# Antibody variants against a Nocardia recombinase family protein

The target is a recombinase family protein from Nocardia: MSTRPIALGYLRRDVSGVSQVWDETQIRSLAKRFGYELAKTVTFGPDTAERMAKLVAAVRRAAAEAVFVPNVEHFDGGRVPAELVRLCDVTTISPEYTHARWAIPLGGPAPEPG

The starting antibody Fv, numbered sequentially along each chain: VH: QVQLQESGPGLVKPSETLSLTCTVSGFSIGILLWHWVRQAPGKGLEWLGVINNLGNTTYNTPFTSRLTISVDTSKNQFSLKLSSVTAADTAVYYCARGISGSFAHWGQGTLVTVSS VL: EIVLTQSPDFQSVTPKEKVTITCRASQSIGDELHWYQQKPDQSPKLLIKHATRLHSGIPSRFSGSGSGTDFTLTINSLEAEDAATYYCQQSISMPLTFGQGTKLEIK

Backbone model:
Amino acid sequence: MSTRPIALGYLRRDVSGVSQVWDETQIRSLAKRFGYELAKTVTFGPDTAERMAKLVAAVRRAAAEAVFVPNVEHFDGGRVPAELVRLCDVTTISPEYTHARWAIPLGGPAPEPG
Amino acid sequence: QVQLQESGPGLVKPSETLSLTCTVSGFSIGILLWHWVRQAPGKGLEWLGVINNLGNTTYNTPFTSRLTISVDTSKNQFSLKLSSVTAADTAVYYCARGISGSFAHWGQGTLVTVSS
Amino acid sequence: EIVLTQSPDFQSVTPKEKVTITCRASQSIGDELHWYQQKPDQSPKLLIKHATRLHSGIPSRFSGSGSGTDFTLTINSLEAEDAATYYCQQSISMPLTFGQGTKLEIK
Repeated sequence: MSTRPIALGYLRRDVSGVSQVWDETQIRSLAKRFGYELAKTVTFGPDTAERMAKLVAAVRRAAAEAVFVPNVEHFDGGRVPAELVRLCDVTTISPEYTHARWAIPLGGPAPEPG
Repeated sequence: QVQLQESGPGLVKPSETLSLTCTVSGFSIGILLWHWVRQAPGKGLEWLGVINNLGNTTYNTPFTSRLTISVDTSKNQFSLKLSSVTAADTAVYYCARGISGSFAHWGQGTLVTVSS
Repeated sequence: EIVLTQSPDFQSVTPKEKVTITCRASQSIGDELHWYQQKPDQSPKLLIKHATRLHSGIPSRFSGSGSGTDFTLTINSLEAEDAATYYCQQSISMPLTFGQGTKLEIK
């Protein structure tokens, strides 16, 4: 019997703003629909140092195969970091899209942030 | 739990089209990367191609003129068509889900024999 | 196209002993190397991803090492159930490619 793959949620509290509870709910819903066990949602504030290093460490610690995020604006520069997609898939909720290492060769750049 | 199941005819005549379907259960296929891999009897694994969540495909070079991979999200399925087959296309065909470059989830495989 | 060359092609091994299998890439692939186990009439099973990371549910006797062009799969205390064919696979560029395989049998 294989276990469900592990996922993490991720968001910046300053980007979600008043929608944070909704964003967390949508992360849980999408992870379930795509067959993942959501271990937790990692949240950072605007002043959290080394956010991506901390997220990468969390991904490794949990052995996560995916990170679910409300949209790419939660990443600095509005782009998914290359170091993250080397470890796992990164799935946005709006738009629903999976950023993977090979997505660019298959159909051009990922959808722009909404 | 994620499950992939290949289905289709096990015997195909030379010059005809091999057609297989992978049915996915346990989650929606609409945003993920889906691969076909084959293995000729007694031989190693050969990657055939991939389709992404936008319907875009990349095929291994020898197959670019003969291979079509497609997705049907309403049935939670993706498919393989390989035209103009010969005995060299006899193999076990696997569908697989790609996650960050590796294949953690595979179908059970289906043998397709090309024979007159 | 990136060619992966495994060594050895075949090895007859004794239970409880340490086994190493190597995979060499024709050009640098960073850590984009994955290892699979395949038993007869079964689909491949992911063991190690990204050179060193043990996949969920895989026994800790399996480990991977290496980066760049030279990679090693190690089984630290072989069990009878480990008799299988092992494949490496790279994912740095398309087409995705597999090594030719290494078959392990029990003495």

Every structure and binding effect here is computed rather than measured.

## Heavy-chain I31P and light-chain M94Y

The starting design has no reliable pose, so its contacts are unknown. What follows from heavy-chain I31P in CDR-H1 with light-chain M94Y in CDR-L3?

The variant is predicted to bind better and becomes the parent sequence. Heavy-chain P31 rests against target F34, T91, E96 and Y97, and its backbone hydrogen-bonds to target T98. Light-chain Y94 meets target L106. Proline may stiffen its loop while tyrosine covers a nonpolar patch, but neither can be credited alone.

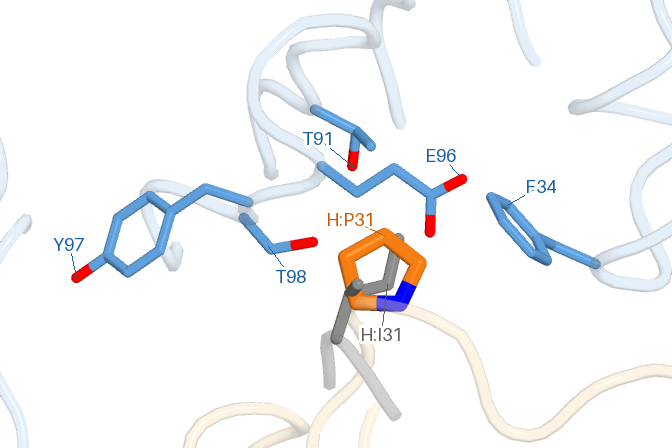
Heavy-chain I31P (old side chain gray, new orange) beside target F34, T91, E96, Y97 and T98 (blue). Here and below, any dashes link polar atoms that lie close in one sampled model; a bond that most other predictions lack is treated as absent in the text.

## Heavy-chain G26W and N53K

Heavy-chain G26 grazes target R4, and heavy-chain N53 hydrogen-bonds to the backbone of target E96. How do G26W and N53K fare together?

They make a far poorer predicted binder, with no dependable pose. Tryptophan may crowd CDR-H1, or lysine may be too long to keep the hydrogen bond.

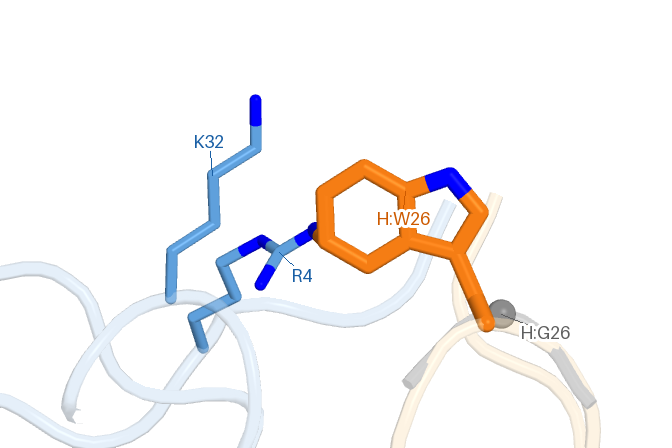
Heavy-chain G26W near target R4 and K32.

## Heavy-chain R97L and light-chain H50W

Heavy-chain R97 hydrogen-bonds to the backbone of target F34, while light-chain H50 lies against target R101 and hydrogen-bonds to it. What do R97L and H50W do?

The variant is predicted to bind much worse and cannot be placed reliably. Leucine's side chain cannot hydrogen-bond and tryptophan may not fit, so either edit could be responsible.

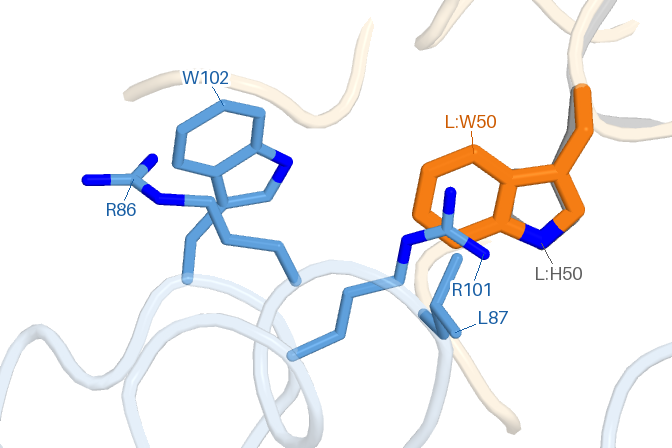
Light-chain H50W, overlaid on the parent's pose, with target R86, L87, R101 and W102.

## Heavy-chain T58I

Heavy-chain T58 in CDR-H2 only brushes target L106 and G107. Does T58I change anything?

It gives a much poorer predicted binder whose pose is uncertain. Such faint contacts do not explain so large a loss.

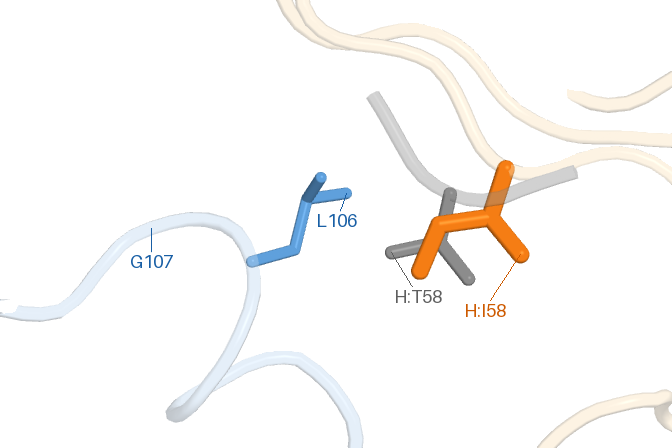
Heavy-chain T58I beside target L106 and G107.

## Heavy-chain L32N

Heavy-chain L32 lightly touches target F34, Y36 and T98. What happens with the polar edit L32N?

This variant is predicted to bind better and becomes the parent sequence. Heavy-chain N32 hydrogen-bonds to target Y36, suggesting that an amide suits this spot better than a loosely fitting leucine. Heavy-chain N56 also reaches target G107, while heavy-chain P31 leaves target E96.

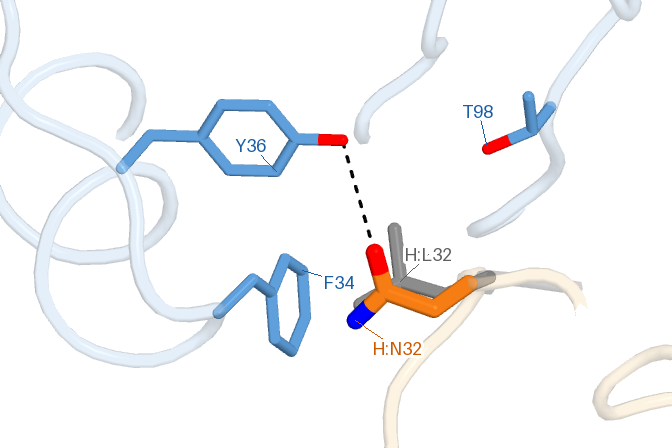
Heavy-chain L32N among target F34, Y36 and T98.

## Heavy-chain G30L

Heavy-chain G30 in CDR-H1 skims target F34. What comes of adding a side chain with G30L?

The result is predicted to bind far worse, and no trustworthy pose emerges. The loop may need glycine's small size or backbone freedom.

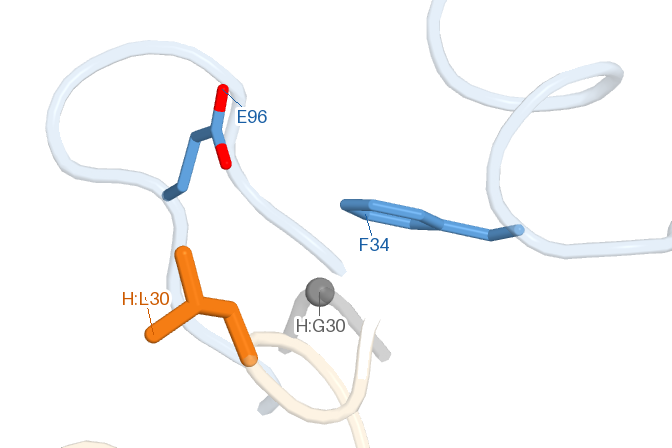
Heavy-chain G30L near target F34 and E96.

## Heavy-chain A104Y

Heavy-chain A104 in CDR-H3 makes no consistent target contact. How does A104Y compare?

It is a far better predicted binder and is carried forward. Heavy-chain Y104 presses against target P5 and E65 and hydrogen-bonds to the latter. Heavy-chain S100 and light-chain H50 also gain hydrogen bonds to that glutamate, though light-chain R53 loses one to the backbone of target A63. The ring probably fills empty space while its hydroxyl helps organize a polar network.

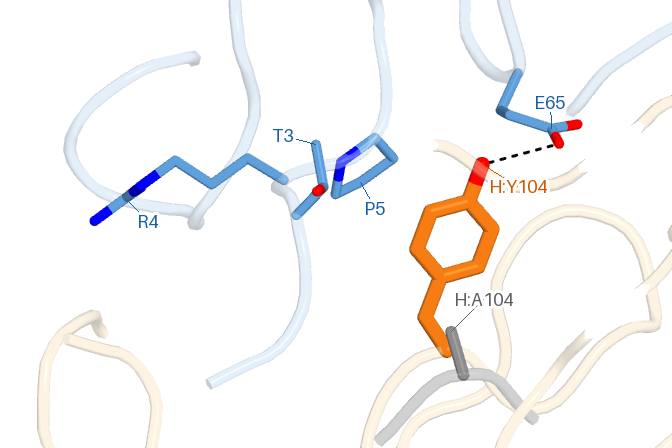
Heavy-chain A104Y with target T3, R4, P5 and E65.

## Light-chain H50E

Light-chain H50 in CDR-L2 now hydrogen-bonds to both target E65 and R101. What does a negative charge from H50E do?

The variant is predicted to bind much worse. Light-chain E50 forms a salt bridge with target R101 but sits close to target E65, and repulsion probably outweighs the gain. Heavy-chain R97 also loses its contacts with target P5 and G35.

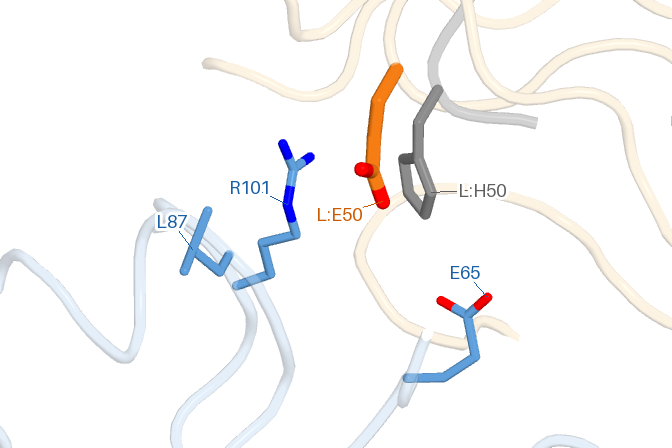
Light-chain H50E among target E65, L87 and R101.

## Light-chain E32A

Light-chain E32 in CDR-L1 lies against target R101 and W102, salt-bridging the first and hydrogen-bonding to the second. What is the effect of E32A?

Predicted binding is about the same, and the parent sequence stays. Alanine keeps only the packing against target W102. The lost polar contacts may be worth little more than contacts with water.

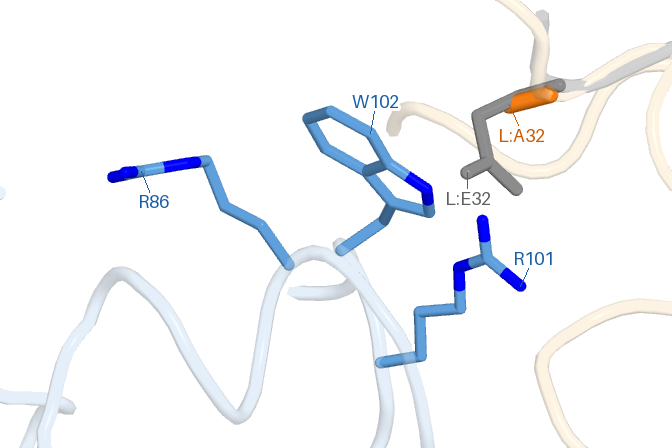
Light-chain E32A beside target R86, R101 and W102.

## Heavy-chain N52M and light-chain G30I

Heavy-chain N52 rests on target L106, while light-chain G30 has no lasting target contact. How do N52M and G30I fare?

Together they give a better predicted binder, the new parent sequence. Light-chain I30 settles against target W102, while heavy-chain M52 only grazes target T98 and A100. Heavy-chain P31, L33 and N53 gain packing against target E96, A100 and Y97 respectively, though heavy-chain N32 and N53 lose their hydrogen bonds to target Y36 and E96. Added nonpolar contact may explain the gain, but each edit's share is unknown.

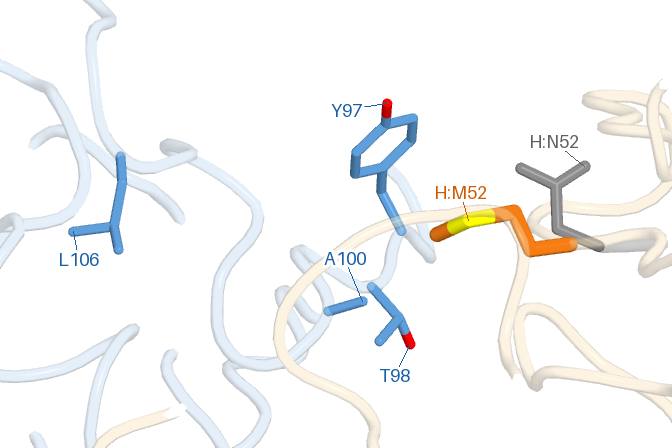
Heavy-chain N52M with target Y97, T98, A100 and L106.

## Heavy-chain H105T and light-chain S56Q

Heavy-chain H105 brushes target S2, and light-chain S56 touches and hydrogen-bonds to target T3. What follows from H105T with S56Q?

The variant is predicted to bind about as well and is not kept. Heavy-chain T105 makes no stable contact, and light-chain Q56 touches target T3 without the hydrogen bond. New contacts from heavy-chain S28 and R97 may compensate.

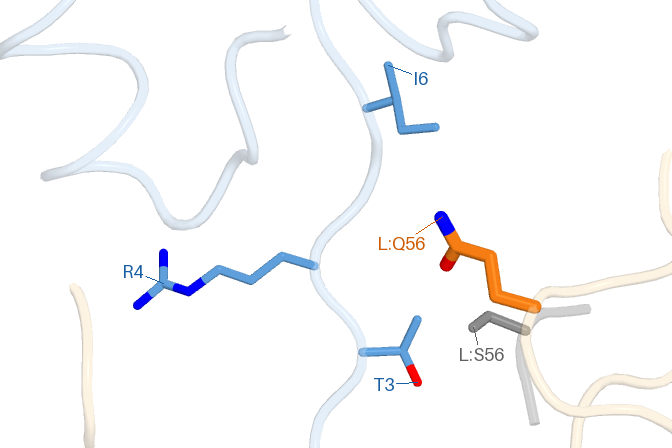
Light-chain S56Q near target T3, R4 and I6.

## Heavy-chain S100Y

Heavy-chain S100 in CDR-H3 hydrogen-bonds to the backbones of target E65 and D89. What happens with S100Y?

This is a far poorer predicted binder. Tyrosine spreads over target R86 through D89 and hydrogen-bonds to the backbones of target R86 and L87 instead. Light-chain I30, D31 and E32 lose interactions with target R101 or W102, suggesting that the ring's bulk disturbs the neighboring interface.

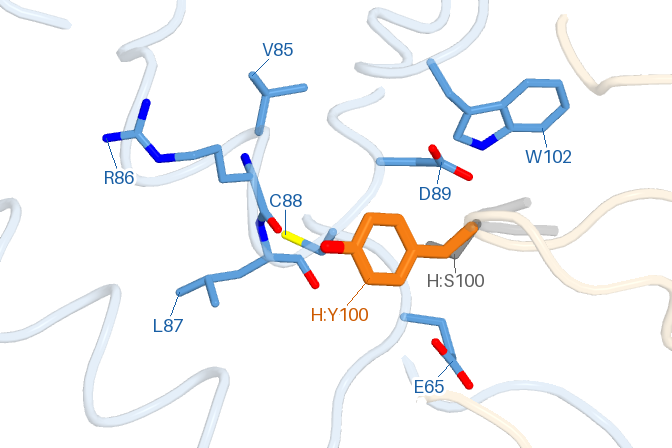
Heavy-chain S100Y with target E65, R86, L87, C88, D89 and W102.

## Light-chain E32A alongside I30

With light-chain I30 now present, light-chain E32 still salt-bridges target R101 and hydrogen-bonds to target W102. What does E32A do in this setting?

Predicted binding is again essentially unchanged, so the parent sequence stands. Alanine still touches target W102, and gains by heavy-chain R97, I99 and S100 at target G35, Y36 and E65 may offset the losses.

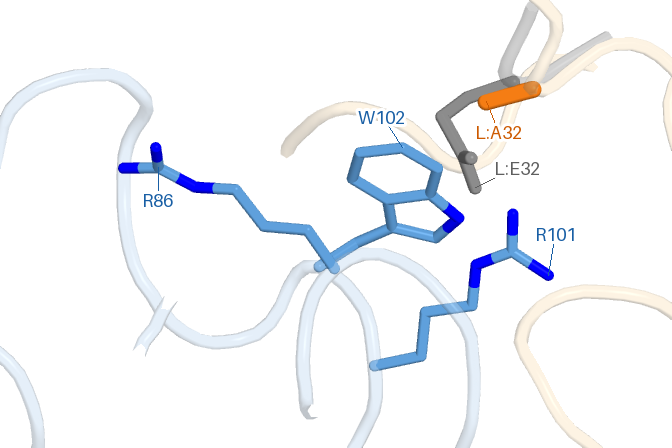
Light-chain E32A near target R86, R101 and W102.

## Heavy-chain I99L

Heavy-chain I99 nestles against target P5 and E65. How does I99L, an exchange of isomers, compare?

It is predicted to bind worse. Leucine keeps target P5 but trades target E65 for Y36, and heavy-chain S100 loses its hydrogen bond to the backbone of target D89. Despite gains elsewhere, isoleucine's branching near the backbone may position CDR-H3 better.

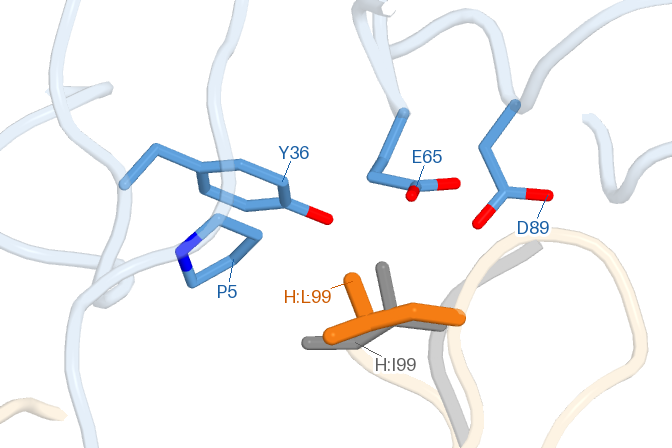
Heavy-chain I99L among target P5, Y36, E65 and D89.

## Heavy-chain L33H and S100N

Heavy-chain L33 leans on target A100, while heavy-chain S100 links the backbones of target E65 and D89. What do L33H and S100N bring?

The pair is predicted to bind far worse. Heavy-chain H33 touches target D89 and A100, and heavy-chain N100 still bonds to both backbones, so local contacts explain little. The cost may lie at target R101, which loses its salt bridge with light-chain D31 and its packing with light-chain E32.

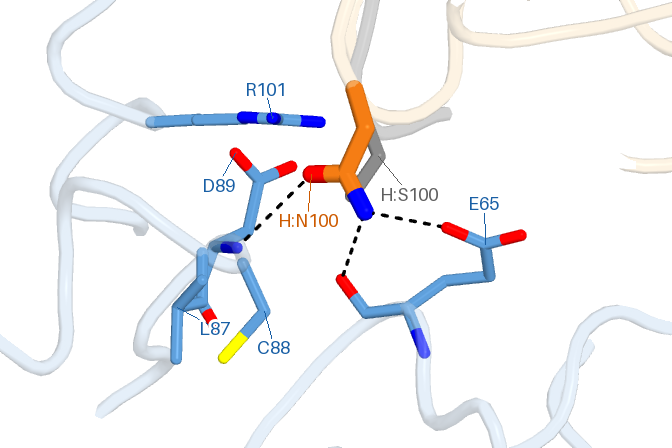
Heavy-chain S100N with target E65, L87, C88, D89 and R101.

## Heavy-chain N53V and S100Q

Heavy-chain N53 touches target Y97 and hydrogen-bonds to the backbone of target T98, while heavy-chain S100 holds target E65 and D89. How do N53V and S100Q fare?

The variant is a much poorer predicted binder, and its pose shifts. Heavy-chain V53 disengages, heavy-chain Q100 touches target C88 and W102 and hydrogen-bonds to target D89, and heavy-chain P31 loses its bond to target T98. Valine's missing amide, glutamine's length or both may be responsible.

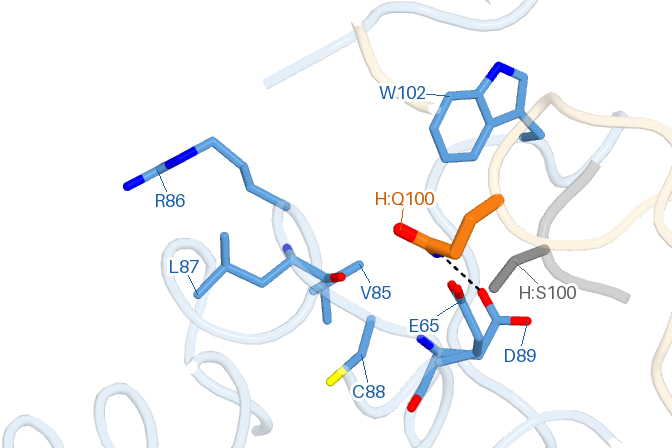
Heavy-chain S100Q beside target E65, C88, D89 and W102.

## Heavy-chain G30I

Heavy-chain G30 still only skims target F34. What does G30I do?

It is predicted to bind worse. Isoleucine merely grazes target R33, F34 and E96, heavy-chain F27 loses target G35, and light-chain R53 nears the similarly charged target R101. As with leucine, added bulk probably distorts CDR-H1.

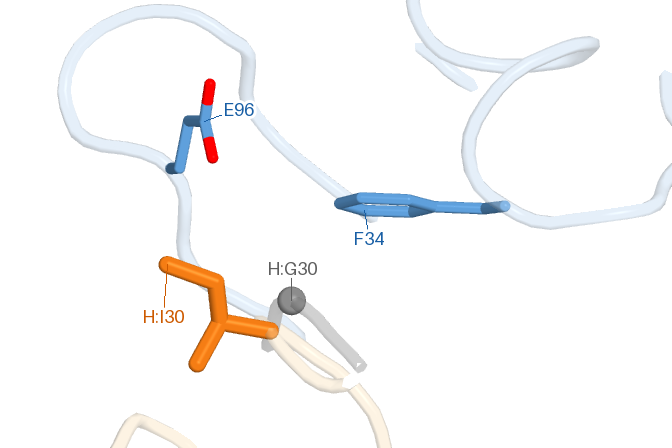
Heavy-chain G30I near target F34 and E96.

## Heavy-chain I31P, L32N, N52M and A104Y with light-chain G30I and M94Y

These edits make up the best design, which has a confidently modelled interface and is predicted to bind far better than the start: VH: QVQLQESGPGLVKPSETLSLTCTVSGFSIGPNLWHWVRQAPGKGLEWLGVIMNLGNTTYNTPFTSRLTISVDTSKNQFSLKLSSVTAADTAVYYCARGISGSFYHWGQGTLVTVSS VL: EIVLTQSPDFQSVTPKEKVTITCRASQSIIDELHWYQQKPDQSPKLLIKHATRLHSGIPSRFSGSGSGTDFTLTINSLEAEDAATYYCQQSISYPLTFGQGTKLEIK

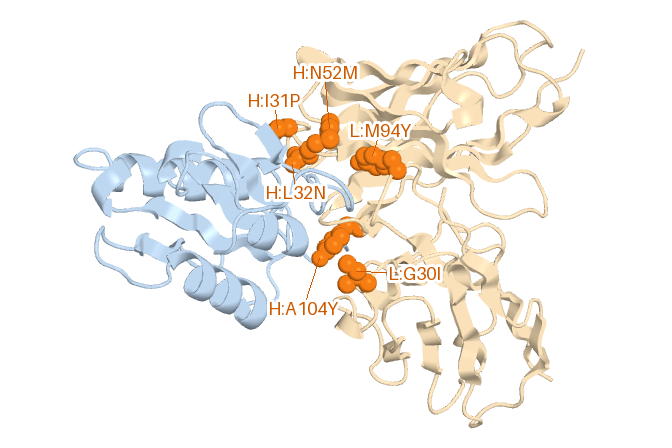
The final complex, with the target pale blue, the binder pale orange and side chains that differ from the start as orange spheres.

The predictions favor a binder that surrounds target P5 and E65, with tyrosine at heavy-chain 104, isoleucine at heavy-chain 99 and a small serine at heavy-chain 100 that also reaches target D89. Light-chain K49 supplies a countercharge for target E65, and light-chain H50 links that glutamate to target R101.

Around target F34 and E96 through T98, they favor glycine at heavy-chain 30 and, on evidence from paired edits, proline at heavy-chain 31 and hydrogen-bonding side chains at heavy-chain 53 and 97. Asparagine is preferred to leucine at heavy-chain 32. Target W102 accepts nonpolar packing from light-chain I30 and I92, and target R101 pairs with light-chain D31, while the charge of light-chain E32 appears dispensable.

The predictions disfavor added bulk at heavy-chain 30 or 100, isoleucine at heavy-chain 58, leucine at heavy-chain 99, and a negative charge at light-chain 50 beside target E65.